Reshaping a minibinder against a BMERB domain-containing protein

Here is the target, a BMERB domain-containing protein or possibly one domain of it: MLLYGNNKEEEEAMMQEWFTLVNKKNALIRRQNQLSLLDKEHDLERRFELLNRELRAMLAIEDWQKTEAQKRREQLLLDELVILVNKRDALVRDLDAQEKEAEEEEEHFERTLEQNKGKMVKKEDNAKRVEGRGKRKRIHKIR

And here is the 63-residue minibinder we start from: SVIDRLREAVRALFRSGYTSRGKWSAIRVILAALDIVEENEPDNEEVRELKRYLEAVLENAPQ

Backbone model:
Amino acid sequence: MLLYGNNKEEEEAMMQEWFTLVNKKNALIRRQNQLSLLDKEHDLERRFELLNRELRAMLAIEDWQKTEAQKRREQLLLDELVILVNKRDALVRDLDAQEKEAEEEEEHFERTLEQNKGKMVKKEDNAKRVEGRGKRKRIHKIR
Amino acid sequence: SVIDRLREAVRALFRSGYTSRGKWSAIRVILAALDIVEENEPDNEEVRELKRYLEAVLENAPQ
């Protein structure tokens, strides 16, 4: 689909629209990833709650009353606790890495748009950027 | 031992020095387990020291 005539202004407008669409797509992908990580965090919280109930019940049995199967179960529950702590730590690191990468990508796109024209980015990108006061650029908030 | 495993969990929780809100749920599970161990071993100073540390961490936690 190609139009004849004053094509330079139309080509620049199409380029600006394309950059805007790329930024919107990237923002949606980041939100989908964030929601996936929050869902994983909720699952870990649920697993901690279940572990707490089972571990407390097992520990409440005095050691001389425990069968070998109960002692084995107790150890497995304690091992699971360490595993869950390590999984949570890995998840938090993944979330922080994802946030840092998204900030770097957004800065790169903003520089590219300013080199070309910059006009359309200012209006729509302001609506995209949430003013939450996180530590850095306000795109690093909890949601 | 139970205490050794709980201490390992605490070490894992703070290994990287990174803090997050999700950490508080893990600390509460460990404290609940320590409460039960203390009922069974009331003279165990290791348990009391570990509880004191974790309680101080929770007291300084953001809401």

Everything that follows is computed rather than measured: the structures are predictions, and we infer the effect of each sequence change from how a model rates the interface.

The site is mostly helical. One stretch of the target presents F48, L55 and L59 among polar residues such as E41, E45, N52 and R56. Another presents L78, L81, V82, V85 and V92, with the charged D79, R88 and D89 alongside.

The binder's first helix follows this latter stretch, with its A9 against target L81, its L13 against target V85, and its R5 paired with target D79. A loop then lays binder Y18 on target V92. From the second helix, binder A26 and V29 meet target F48, and binder I36 reaches target R56 and L59. Each variant is made from, and compared with, the best design so far, which we call the parent sequence.

1. We begin in the binder's first helix with R5K, which is favored by the calculation. The arginine rests on target L78 and forms a salt bridge with target D79. Lysine keeps both interactions and also lies against D79, while binder E8 gains a contact with target V82. Both side chains offer a hydrocarbon stem and a positive tip, so the slimmer lysine may simply fit this spot better. K5 enters the parent sequence.

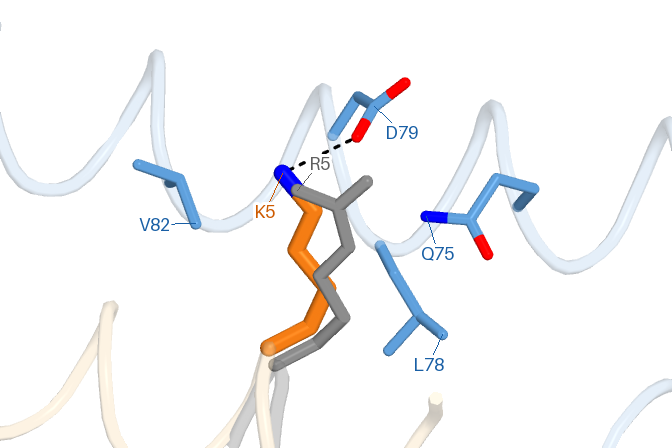
R5K beside target Q75, L78, D79 and V82, with the old side chain in gray, the new one in orange and target residues in blue, as in all the close-ups. Only one of the repeated predictions is pictured each time, with dashes for its possible hydrogen bonds; only those that persist from model to model count as bonds in the text.

2. Further along that helix, L13Q is strongly disfavored. In the parent sequence, the leucine sits against target V85 and R88. Glutamine makes a hydrogen bond to R88 but gives up V85, and binder I30 loses touch with target L81. A new polar bond is apparently poor compensation for the lost hydrophobic contact, and we keep the leucine.

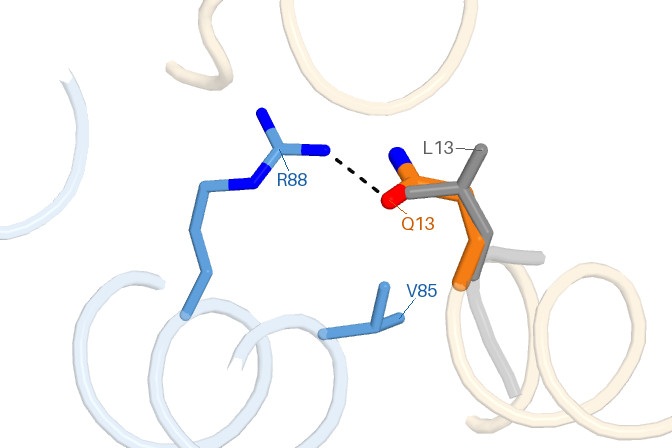
L13Q with target V85 and R88.

3. The next variant combines L13W, S16K, S20W and G22Y, and the calculation disfavors it heavily. The substitutions run from the binder's first helix through the loop to the second helix. Beforehand, L13 is the only one with firm contacts, while S16 grazes target D89 and G22 grazes target E41, E45 and R88. Afterward, the model cannot place the binder reliably. Crowding by the large aromatic groups is plausible, but we cannot blame any one substitution, and none is kept.

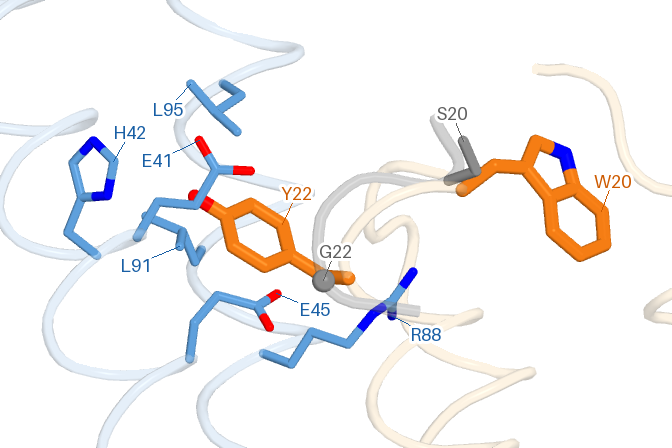
G22Y and S20W laid onto the parent's pose, near target E41, H42, E45, R88, L91 and L95.

4. R15M, at the start of the binder's loop, is disfavored by a wide margin. In the parent sequence, this arginine donates a hydrogen bond to target N86 and forms a salt bridge with target D89. Methionine is long and flexible too, but it is uncharged and finds no lasting partner. Binder T19 also leaves target V92. The polar head of the arginine seems to be what counts, so R15 stays.

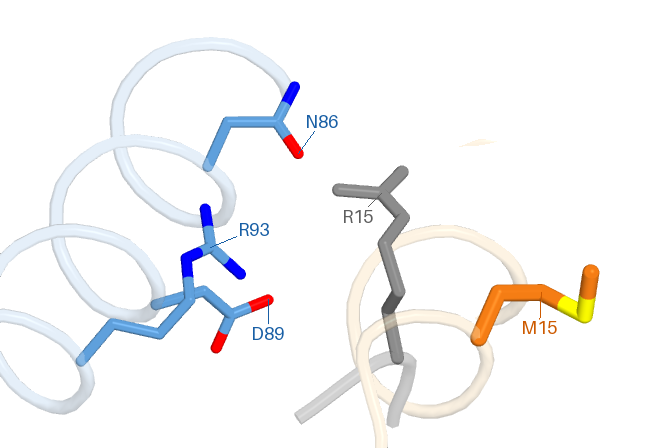
R15M with target N86, D89 and R93.

5. Back in the first helix, L6Y is also strongly disfavored. The leucine only brushes target L78 and L81, yet with tyrosine the model finds no dependable arrangement of the complex. So light a contact does little to explain the result. The larger ring might crowd the interface or disturb the binder's own fold, and we leave it behind.

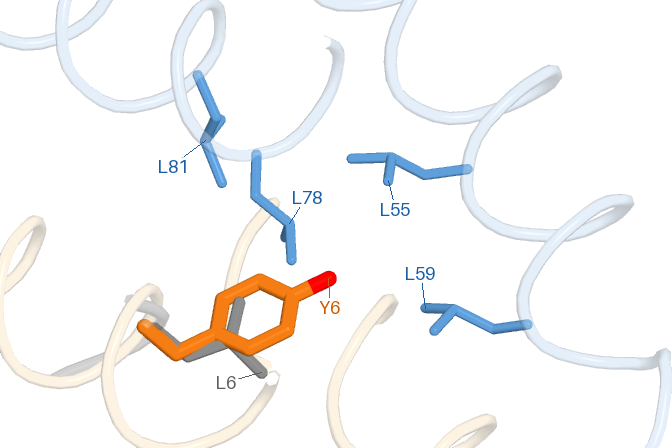
L6Y with target L55, L59, L78 and L81.

6. The calculation disfavors E8L, also in the first helix. The binder's glutamate lies against target V82, so we might expect leucine to make a better hydrophobic partner. In the model, however, it hardly reaches the valine. A nonpolar side chain near a nonpolar patch is evidently no guarantee of a fit. The parent sequence retains E8.

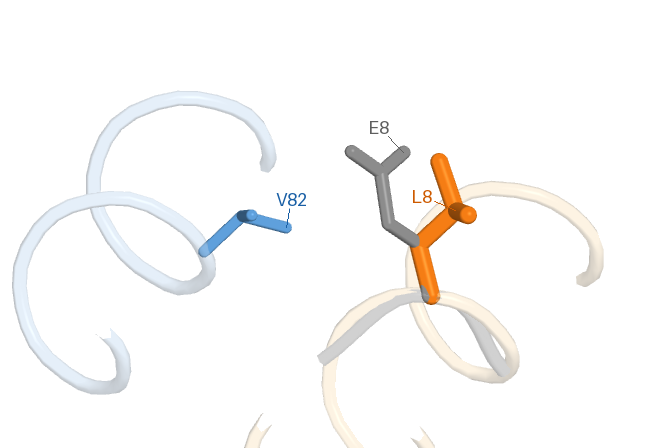
E8L with target V82.

7. Moving to the binder's second helix, S25R is sharply disfavored. Serine forms a hydrogen bond with target E45. Arginine stretches across target E45, F48 and E49 and makes a salt bridge with E49, which looks attractive locally. But the binder shifts, its T19 leaving target V92 and its I30 leaving target L81. The new interactions probably come at the expense of the overall fit, so we stay with serine.

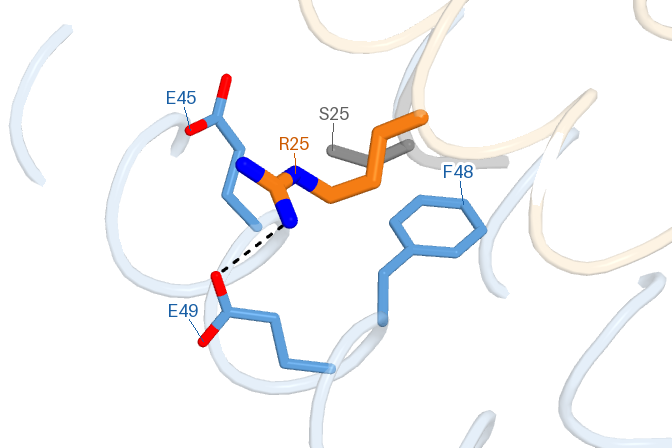
S25R with target E45, F48 and E49.

8. K23R, in the same helix, is neither favored nor disfavored. The lysine lies against target R88, bringing like charges close together. Arginine keeps the contact, and although that close approach of charges is no longer seen, the side chain is still positive. The exchange brings no clear benefit, and K23 remains.

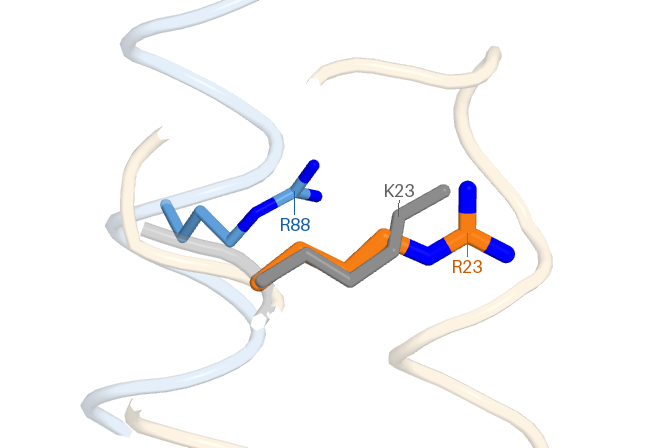
K23R with target R88.

9. Reversing a nearby charge with R21E is disfavored by the calculation. In the parent sequence, this residue makes a hydrogen bond to target R88 through the backbone. With glutamate it has no persistent contact, and binder T19 and I30 come away from target V92 and L81. A side chain can affect a backbone bond only indirectly, so perhaps the negative charge, near target E41, alters how this end of the helix sits. We keep R21.

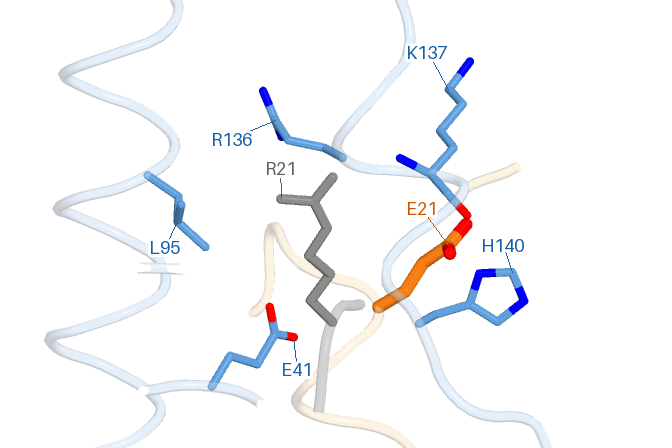
R21E with target E41, L95, R136, K137 and H140.

10. At the neighboring position, G22S is favored. Glycine has only glancing contact with target E41, E45 and R88. Serine hydrogen-bonds to both E41 and R88, and adds a backbone bond to E41. Around it, binder S20 gains a hydrogen bond to target E41, and binder Y18 a backbone bond to target R88. There are apparent costs, as binder T19 leaves target V92 and binder R15 approaches the like-charged target R93. Still, a small hydroxyl group that can both donate and accept hydrogen bonds seems well suited between an acid and a base. S22 joins K5 in the parent sequence.

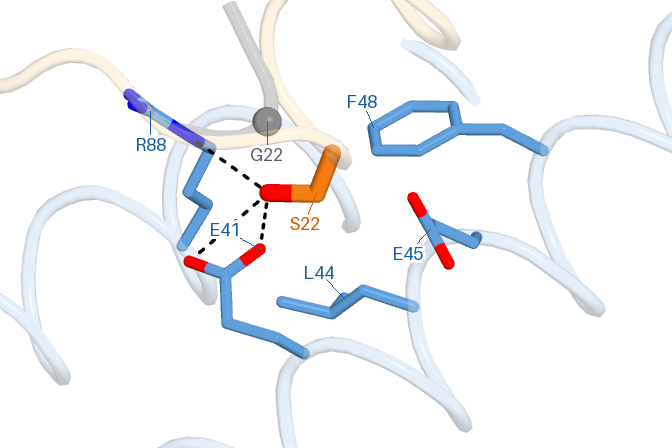
G22S with target E41, L44, E45, F48 and R88.

11. Together, K5E, R21K, K23R and A33E are heavily disfavored. In the parent sequence, K5 pairs with target D79, R21 now pairs with target E45, K23 rests on target R88, and A33 skims target L55 and L59. The variant has no reliable placement on the target. K5E turns a salt bridge into a likely repulsion, and A33E puts a charge beside leucines, so both are suspects. K23R was neutral alone in an earlier parent, but the effects cannot be separated here, and we discard the set.

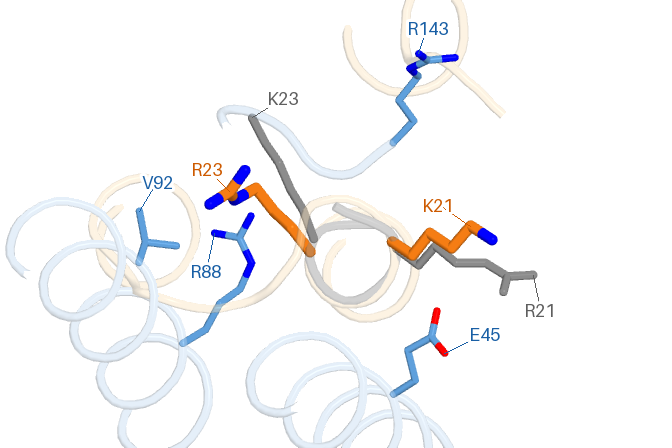
K23R and R21K laid onto the parent's pose, near target E45, R88, V92 and R143.

12. S25Y leaves the calculation essentially indifferent. The binder's serine now sits against target F48, and tyrosine extends that contact to target E45 and E49. Elsewhere, binder S16, Y18 and S22 pick up contacts with target D89, D96 and R88, respectively, without a net gain. Since a large ring is tolerated, size alone is unlikely to explain the arginine result at this position, although the parent sequence has changed in between. S25 is retained.

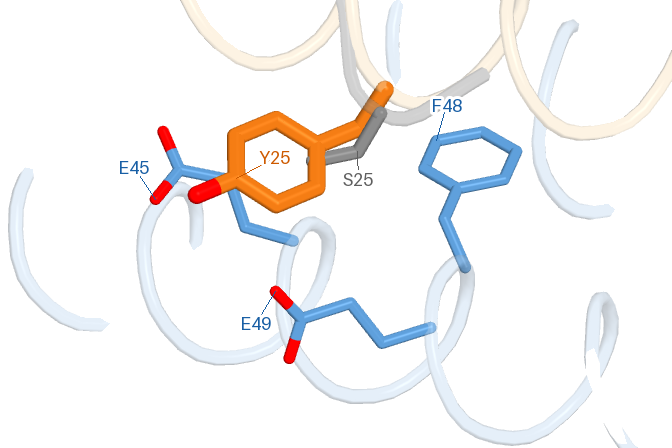
S25Y with target E45, F48 and E49.

13. Returning to the loop, we find R15F disfavored. Phenylalanine removes the proximity of like charges with target R93, but it also removes the salt bridge to target D89 and makes no stable contact of its own. Binder A12 gains target V85, while binder L13 loses target R88. Binder S22 now leans on R88 without hydrogen-bonding to it, and loses its backbone bond to target E41. As with methionine, the likely lesson is that a nonpolar group cannot replace the charge pair, and R15 stays.

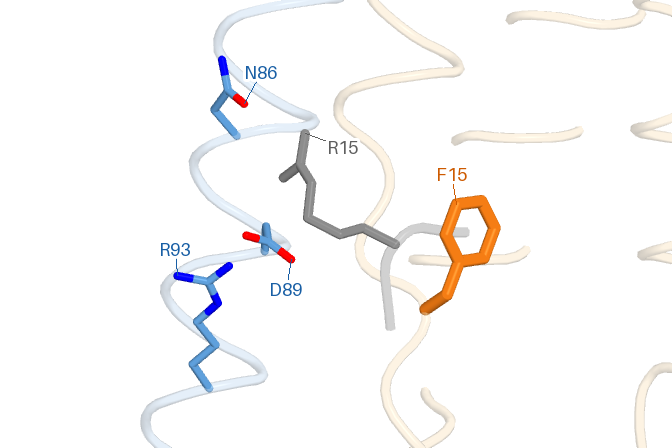
R15F with target N86, D89 and R93.

14. L13I is strongly disfavored by the calculation. The binder's leucine contacts target V85 and R88, whereas with its isomer the model cannot settle on a position for the binder. Isoleucine is similarly hydrophobic but branches closer to the backbone. Taken with the glutamine result, this suggests that both shape and nonpolar character matter here. We keep L13.

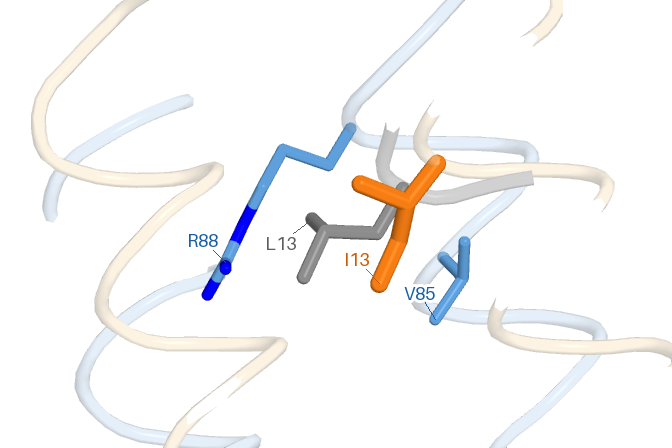
L13I with target V85 and R88.

15. The combination of K5A, S16E, S22Q and S25W is disfavored by a large margin, and no trustworthy complex emerges. Alanine cannot maintain the salt bridge from binder K5 to target D79. Glutamate brings a negative charge to where binder S16 grazes target D89. Glutamine lengthens the residue bonded to target E41 and R88, and tryptophan adds bulk against target F48. Any of these could contribute, and none is carried forward.

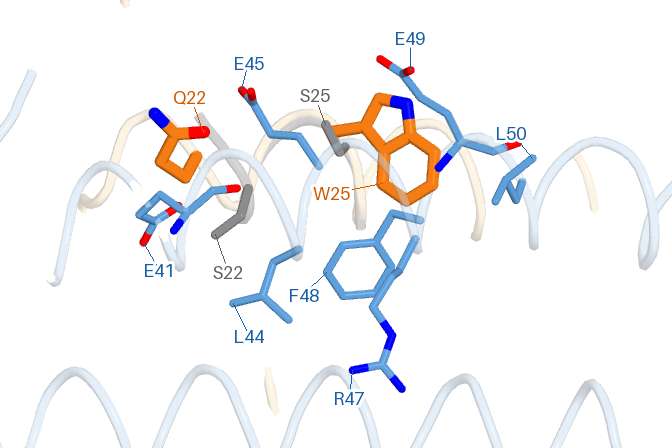
S22Q and S25W laid onto the parent's pose, near target E41, L44, E45, R47, F48, E49 and L50.

16. With E8D, the calculation shows no real preference. The shorter aspartate keeps the binder's negative charge but largely withdraws from target V82. Leucine also weakened that contact and fared worse, so the contact alone cannot explain both results. The charge or polarity may matter more. E8 remains in the parent sequence.

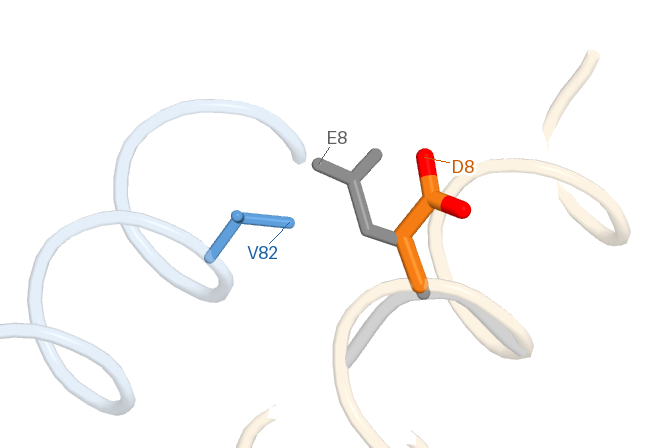
E8D with target V82.

17. L6P, A12I, T19W and N44H are together favored by the calculation. The clearest change is in the binder's first helix, where A12 only skims target V85 and N86, but isoleucine sits firmly against both and reaches target D89. P6 just brushes target L81, although proline may reshape the start of the helix. In the loop, W19 lightly touches target R88 and H140, and position 44 has no regular target contact before or after. Elsewhere, binder K5, S22 and V29 gain target V82, E45 and L51, respectively. Binder V2 lets go of target L59 and L78, and binder E8 of target V82. Better filling by I12 is an appealing explanation, but no variant isolates it. All four substitutions are carried forward.

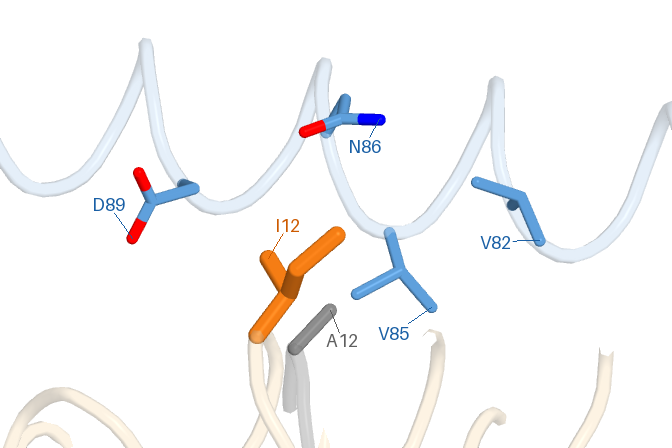
A12I with target V82, V85, N86 and D89.

The best design overall therefore carries R5K, L6P, A12I, T19W, G22S and N44H. The calculation favors it strongly over the starting design and predicts its interface with confidence, though whether it really binds is unknown.

Its sequence is: SVIDKPREAVRILFRSGYWSRSKWSAIRVILAALDIVEENEPDHEEVRELKRYLEAVLENAPQ

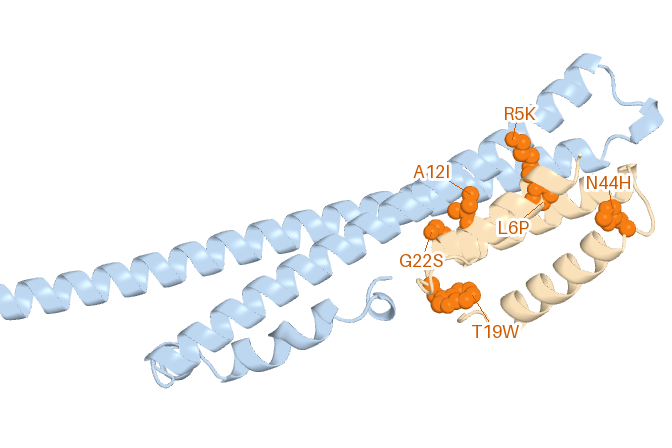
The whole final complex, with the target in pale blue, the binder in pale orange and the side chains that differ from the start as orange spheres.

So what does this target want? The predictions favor a nonpolar face spanning both helical stretches of the site. Binder A9 and I30 meet target L81, I12 covers target V85, and Y18 lies on target V92, L95 and I139. Binder A26 and V29 sit on target F48, with A32 and I36 against target L55. These contacts describe the modelled complex, but their individual worth is untested. The firmest evidence for a nonpolar residue is at binder position 13, where leucine is preferred to both glutamine and isoleucine.

Around that face, the predictions favor well-placed polar groups: lysine at binder position 5 for target D79, arginine at 15 for target D89, and serine at 22 between target E41 and R88. They prefer arginine to glutamate at 21, and accept either acid at 8, either lysine or arginine at 23, and serine or tyrosine at 25. They argue against nonpolar replacements at 8 and 15, tyrosine at 6, and arginine at 25, where an extra salt bridge comes with a displaced binder.